Target, a bacteriophage CI repressor helix-turn-helix domain protein from Roseobacteraceae: MEDANDVGEIIERMKRRFGVDSDSDLAFRLMVSRSAIANWRNRNSIPARYRKLDQGEGDLFLFGGEMTDIERAGMRLAIMRLVRDFSDIAKDFRGFLANYAKAAASVQPYYAEACQDVMNEMEARGSDDPDNCLQLLAYAEFEDQ

Starting minibinder: MKFSPEFKEFIEDLLEYISVVLKKAIKKNGISSQRELMLEIDKATSKMFDFYEKHDIEEVIKYLKKLKKELKKD

Here is the predicted structure of the unmutated complex.
Amino acid sequence: MEDANDVGEIIERMKRRFGVDSDSDLAFRLMVSRSAIANWRNRNSIPARYRKLDQGEGDLFLFGGEMTDIERAGMRLAIMRLVRDFSDIAKDFRGFLANYAKAAASVQPYYAEACQDVMNEMEARGSDDPDNCLQLLAYAEFEDQ
Amino acid sequence: MKFSPEFKEFIEDLLEYISVVLKKAIKKNGISSQRELMLEIDKATSKMFDFYEKHDIEEVIKYLKKLKKELKKD
């Protein structure tokens, strides 16, 4: 089997490995923008980071290396939300100090949702700038109240 | 997909560090809104992820523990 540049075959193998039926669901699982898969097909190229994920022995753990800009923005937003939700806002944020270990146990679901929200904002604005989208989400979500 | 055990440790230490930073900020100057809280959190978080990109995770965890210890002395 050819190793190079049959992007369509690689994407279909990824979908089978991750148990998803659509490019959109694959993008969610890989924490890339919904347009990323289409861009890979159009360029006939997959970024090196994702190239081996179609193999059954590929890396299943996040952050064994460099974070993407989307992953970084997603983690930043996730941490903001964790601190907010585990804080007593009405009492000037002292509640988080009592529960940070419990907050840490929730980081993965917060991260997954935050990455999705960053990617959705990028798609809605037609932006390829996750940091800007993070700033817009945070500004709207964390008000002066 | 799952976080590595090392990254989970980093996140736990980071959240503890954030709690200490916030406790000191509240005590010294106050934090009066969600927006002020999020700006402080994002500043501390970005600094640590900038450091993370340049160092291996074990170095990051050691540095973070040092910062937490230094903050707690005050």

All structures and binding effects here are computed predictions, not measurements.

Q: What happens when the binder's N-terminal Met1 changes to Ser, and Gln34 in its second helix to Glu?

A: The mutant is expected to be a stronger binder and becomes the best design so far. Ser1 gives up methionine's packing on target Leu30, Met31 and Leu62, and hydrogen bonds to target Gln108. Glu34 leaves target Phe93 for Arg84 and Ile89, keeps Phe142, and gains a backbone hydrogen bond with Glu143. An acid plausibly suits the nearby arginine, though neither replacement is tested alone.

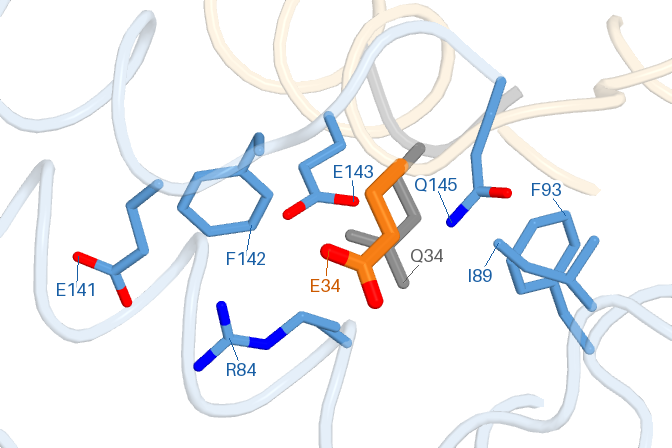
Gln34 to Glu near target Arg84, Ile89 and Phe142, with the old side chain gray, the new one orange and the target blue. The close-ups each come from a single predicted structure, whose polar contacts are dashed; the text follows the consensus of the predictions, so the two can differ.

Q: Building on that, what about Lys2 to Ser and Ser4 to Thr in the binder's opening loop, with Lys23 to Glu and Ile26 to Lys in its first helix?

A: Again a stronger binder is expected, and these replacements carry forward. Ser2 and Thr4 form backbone hydrogen bonds with target Leu62, replacing Ser4's bond to the target's Phe63 backbone. Glu23 and Lys26 hydrogen bond to the backbone of target Phe93 and Ile89, respectively. This anchoring may outweigh placing Glu23 near the similarly charged target Asp92.

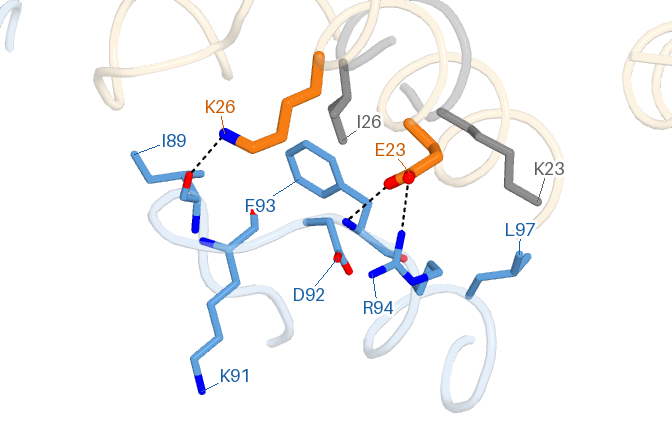
Ile26 to Lys and Lys23 to Glu near target Ile89, Asp92 and Phe93.

Q: How does the binder fare with Lys8 to Gln and Ile11 to Leu in the first helix, plus Asp42 to Ser in the second?

A: This mutant is expected to be a stronger binder and is now the best design so far. Lys8 had no lasting contact, whereas Gln8 hydrogen bonds to the backbone of target Ala104. Leu11 keeps target Val107 but leaves Ala104. Ser42 exchanges a salt bridge to target Arg76 for a hydrogen bond, while binder Glu34 gains a salt bridge to target Arg84. The new polar contacts may together explain the gain.

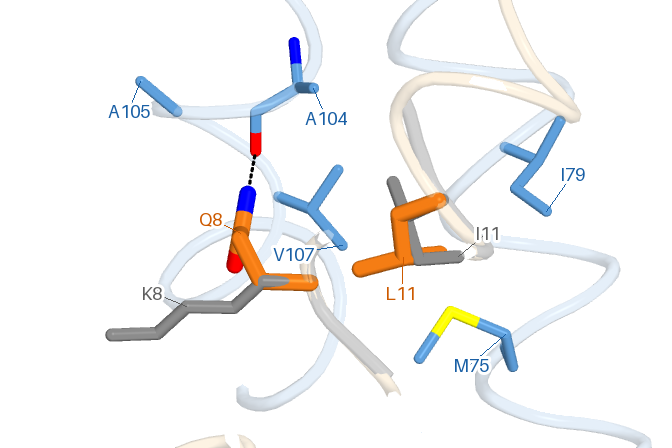
Ile11 to Leu and Lys8 to Gln near target Ala104 and Val107.

Q: What follows from Leu15 to Ile in the binder's first helix, Ser32 to Phe in its connecting loop, and Leu39 to Ser and Ile41 to Val in its second helix?

A: A much weaker binder is expected, so the best design so far stands. Ile15 trades target Ala103 for Tyr100, and Val41 trades target Val83 for Ile79. Phe32 and Ser39 find no stable partner, and binder Glu23 and Lys26 lose their hydrogen bonds. Isoleucine and valine branch near the backbone, which may fit these hydrophobic sites less well.

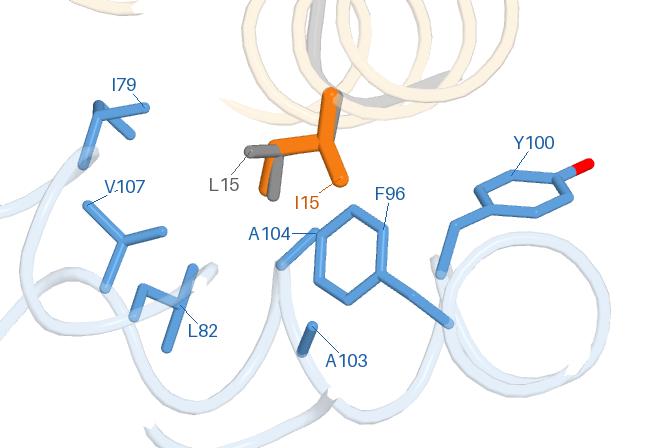
Leu15 to Ile among target Leu82, Phe96, Tyr100 and Ala103.

Q: Suppose binder Ser1 returns to Met, with Ser33 to Lys in the connecting loop, and Glu34 to Lys and Leu39 to Met just beyond it?

A: The mutant is expected to be a far weaker binder and is dropped. Met1 adds packing on target Met31 and Leu60, but Met39 makes no lasting contact and Lys33 only grazes target Asp144. Lys34 loses glutamate's hold on target Arg84, Phe142 and Glu143. Repulsion between lysine and that arginine is a plausible contributor.

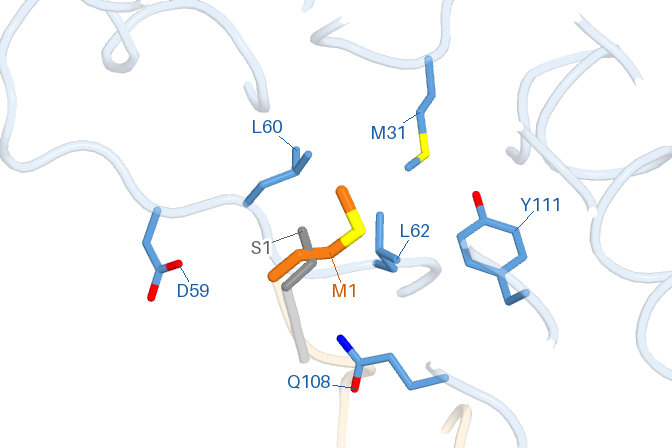
Ser1 to Met near target Met31, Leu60, Leu62 and Gln108.

Q: What do the binder replacements Lys26 to Arg, Glu34 to Trp and, in the second helix, Tyr52 to Ile do?

A: They are expected to give a much weaker binder and are not kept. Arg26 loses the hydrogen bond to target Ile89, and bulky Trp34 retains only target Phe142. Ile52 still packs on target Met67 but has no hydroxyl for the backbone of Phe63 and Gly65. The binder shifts, pulling its Phe3 off target Leu62, Phe63 and Met75, perhaps because those polar anchors are gone.

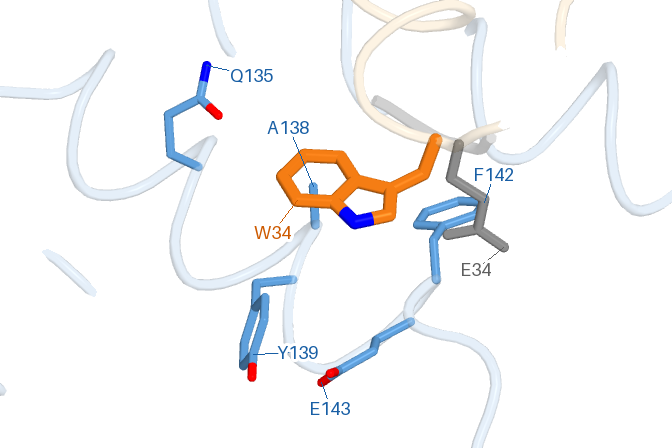
Glu34 to Trp near target Phe142 and Glu143, with the old binder laid onto the new pose.

Q: Consider Phe7 to His, Glu16 to Asp and Ser19 to Gly along the binder's first helix, with Leu39 to Phe. What results?

A: The result is expected to be a far weaker binder and is set aside. His7 hydrogen bonds to the target's Gly64 backbone but leaves Met67 and Met75, greasy side chains that probably prefer phenylalanine. Asp16 swaps target Tyr100 for a salt bridge with Arg94, Gly19 loses serine's packing on target Phe96 and Leu97, and Phe39 finds no partner. The new polar bonds apparently do not repay the lost packing.

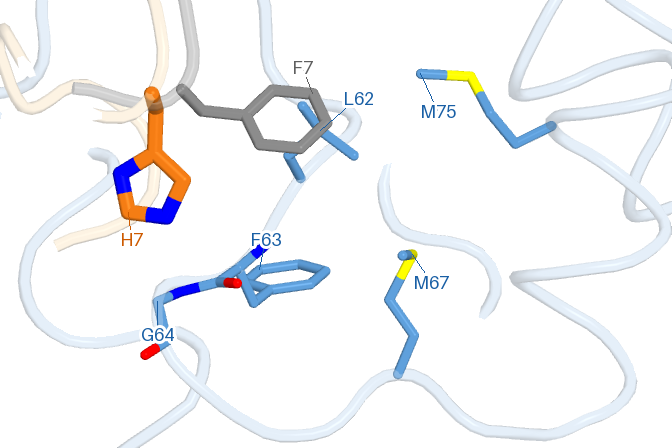
Phe7 to His near target Phe63, Gly64, Met67 and Met75.

Q: How about Thr4 to Glu in the binder's opening loop and Arg35 to His in its second helix?

A: Here a much weaker binder is expected, and the pair is discarded. Glu4 touches target Leu62 without threonine's backbone hydrogen bond. Arg35 bonded to the backbone of target Tyr139, Phe142 and Glu143; His35 bonds only to Phe142 and leaves Asp144. Neighboring binder Glu34 also loses its salt bridge. Arginine's reach and charge probably suit this acidic end of the target.

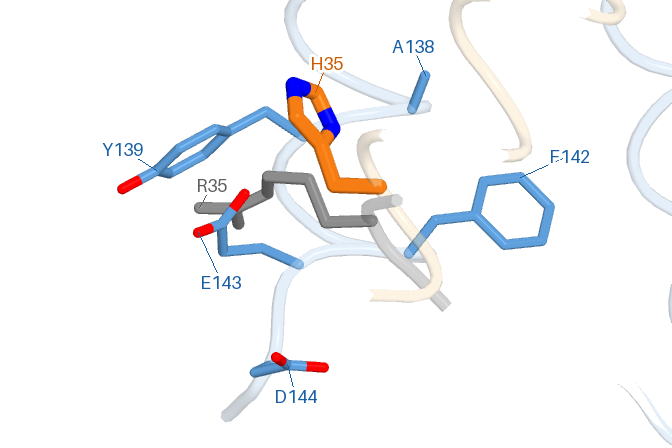
Arg35 to His near target Tyr139, Phe142, Glu143 and Asp144.

Q: What if binder Leu15 changes to Phe and Ile41 to Arg, one in each helix?

A: The mutant is expected to be a far weaker binder and is not adopted. Its placement is too uncertain to read new contacts. Leu15 sat against target Leu82, Phe96, Ala103 and Ala104, and Ile41 against target Met80 and Val83. A ring might crowd the first site, and a charge would be costly to bury in the second.

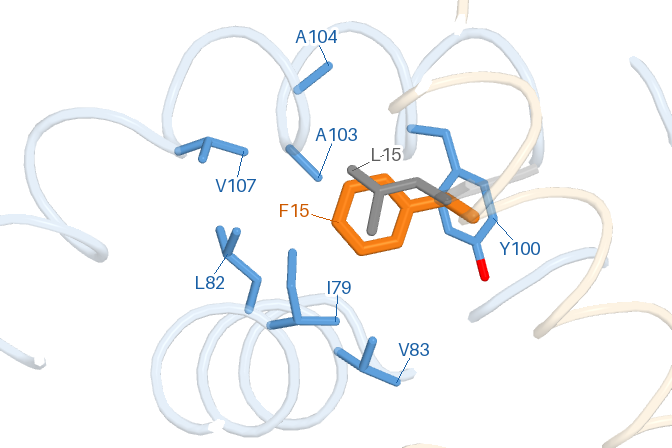
Leu15 to Phe near target Leu82, Ala103 and Ala104.

Q: What comes of Leu22 to Ala in the binder's first helix and Phe49 to Leu in its second?

A: A weaker binder is expected, leaving the best design so far unchanged. Ala22 no longer reaches target Phe93. Leu49 keeps target Met67 and Met75 but loses Arg72, Arg76 and Ile79. The smaller side chains seem to leave hydrophobic surface uncovered.

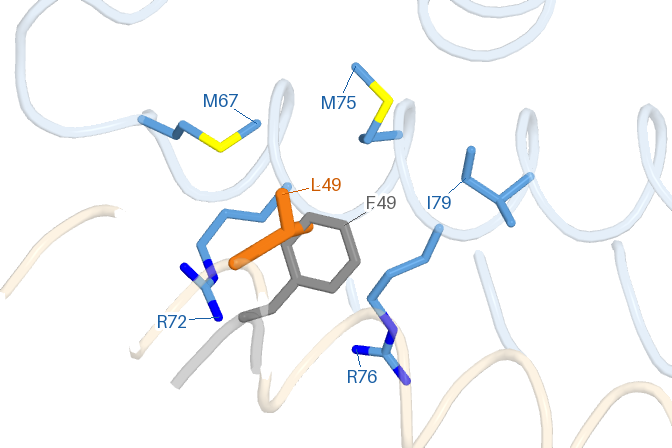
Phe49 to Leu among target Met67, Arg72, Met75, Arg76 and Ile79.

Q: And Leu22 to Asp, with Leu37 to Gln in the binder's second helix?

A: This mutant is expected to be a weaker binder and is dropped. Both leucines rested on target Phe93, and Leu37 also met target Arg84 and Ile89. Asp22 only skims the surface, and Gln37 has no stable contact. Polar groups are probably poor partners for this oily patch.

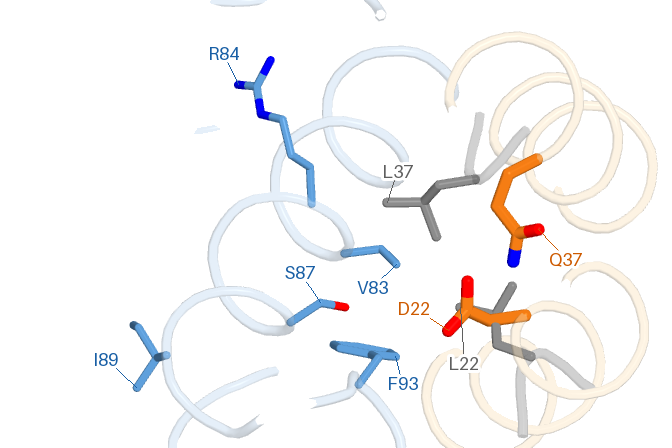
Leu37 to Gln and Leu22 to Asp near target Arg84, Ile89 and Phe93.

Q: What happens with the binder replacements Ser1 to Met, Ser19 to Gly and Glu34 to Gln?

A: The mutant is expected to be about as strong a binder, and the best design so far stays. Met1 adds packing on target Met31 and Leu60, while Gly19 loosens from target Phe96 and Leu97. Gln34 still lies against target Arg84 and Phe142, without the salt bridge. Unless gains mask losses, that bridge is dispensable, and Met1 and Gly19 are unlikely to explain the earlier large declines by themselves.

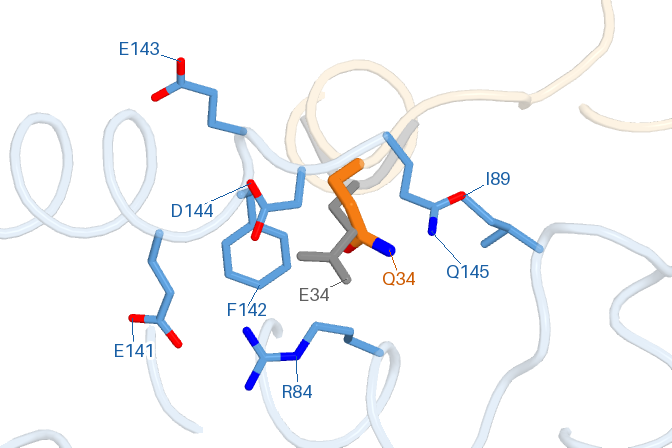
Glu34 to Gln near target Arg84, Phe142 and Asp144.

Q: How does the binder respond to Leu15 to Val and Val20 to Ile in the first helix, with Glu34 to Asp and Phe49 to Tyr in the second?

A: It is expected to be a much weaker binder, so none is kept. No reliable arrangement emerges, leaving causes speculative. Val20 had scarcely met target Leu97. Val15 and Asp34 may be too short for their predecessors' contacts, and Tyr49 could push a hydroxyl into the largely nonpolar site around target Met75.

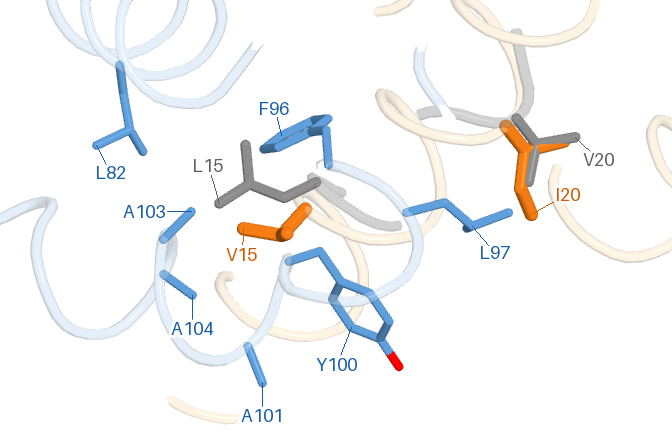
Leu15 to Val and Val20 to Ile near target Phe96 and Leu97, with the mutant laid onto the earlier design's pose.

Q: What about binder Glu16 to Val, Lys26 to Phe and Tyr52 to Val?

A: A far weaker binder is expected, and the mutant is set aside. Its position on the target is uncertain. Glu16 packed on target Tyr100, while Lys26 and Tyr52 hydrogen bonded to the target's backbone. The nonpolar replacements cannot make such side-chain bonds, which may contribute.

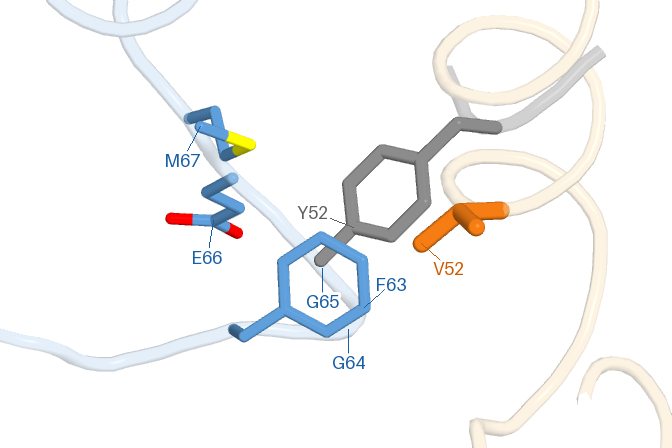
Tyr52 to Val near target Phe63, Gly65 and Met67.

Q: Suppose Phe3 changes to Met in the binder's opening loop, alongside Glu16 to Ser, Leu22 to Val and Phe49 to Met?

A: These are expected to make a much weaker binder and are discarded. Phe3 nestled among target Leu62, Phe63, Met75, Val107, Gln108 and Tyr111, whereas Met3 hardly engages the target. Ser16 and Val22 lose target Tyr100 and Phe93, respectively, and Met49 loses target Ile79. Flexible methionine probably fills these sites less well than a flat ring, though the blame cannot be divided.

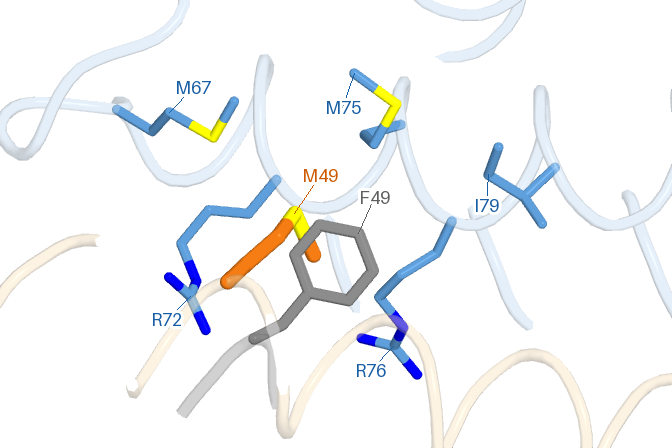
Phe49 to Met among target Met67, Met75, Arg76 and Ile79.

Q: What results from combining binder Leu22 to Ala, Ser33 to Lys, Glu34 to Lys and Ile41 to Val?

A: The combination is expected to be a far weaker binder and is not adopted. Ala22 and Val41 keep their predecessors' partners here. Lys33 only brushes target Asp144, Lys34 abandons target Arg84, and binder Arg35 loses its bonds to target Phe142 and Glu143. As with the earlier lysine pair, added positive charge may unsettle this region.

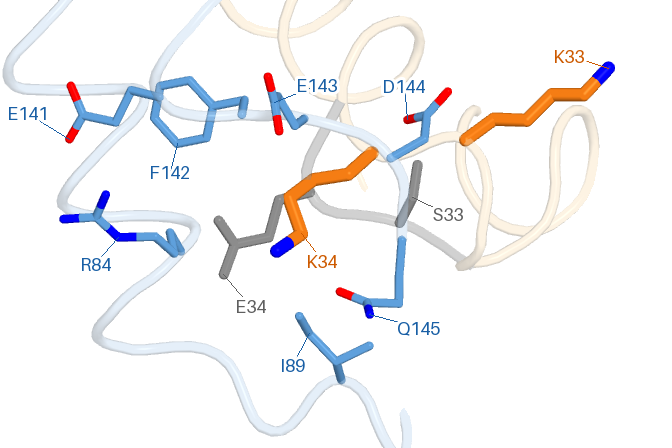
Glu34 to Lys and Ser33 to Lys near target Arg84, Phe142 and Asp144.

Q: How do Glu16 to Tyr and Ser19 to Ile in the binder's first helix fare?

A: A much weaker binder is expected, so neither is kept. Both retain their contacts, with Tyr16 adding target Leu97 and Ile19 adding target Phe93. Elsewhere, binder Lys26 loses its hydrogen bond to target Ile89, and binder Ile31 leaves target Phe93. The extra bulk may displace these neighbors, but the contacts do not fully explain so large a decline.

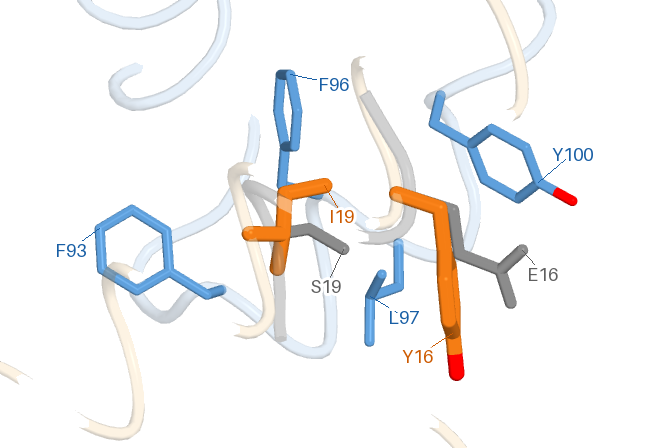
Ser19 to Ile and Glu16 to Tyr near target Phe93, Phe96, Leu97 and Tyr100.

The best design overall is the third mutant, expected to be a much stronger binder than the start, with a confidently predicted interface.

Its sequence: SSFTPEFQEFLEDLLEYISVVLEKAKKKNGISSERELMLEISKATSKMFDFYEKHDIEEVIKYLKKLKKELKKD

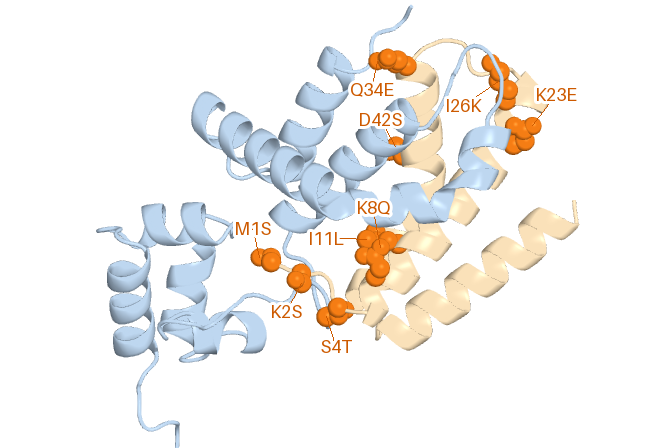
The final complex, with the target pale blue, the binder pale orange and the side chains that differ from the start as orange spheres.

For this target, the predictions favor a well-fitted hydrophobic face, although grouped replacements leave individual contributions uncertain. Binder Phe3, Phe7 and Phe49 supply rings around target Met75. Binder Leu15 fits beside target Leu82 and Phe96, Ile41 covers target Met80 and Val83, and Leu22 and Leu37 cover target Phe93.

Around that face, they favor side chains that hydrogen bond to the target's backbone: binder Gln8, Glu23, Lys26, Arg35 and Tyr52. Binder position 34 appears to suit Glu or Gln beside target Arg84, and position 19 a small residue. The predictions argue against lysines at binder positions 33 and 34, smaller or polar residues on the hydrophobic face, and extra bulk at positions 15, 16 and 19.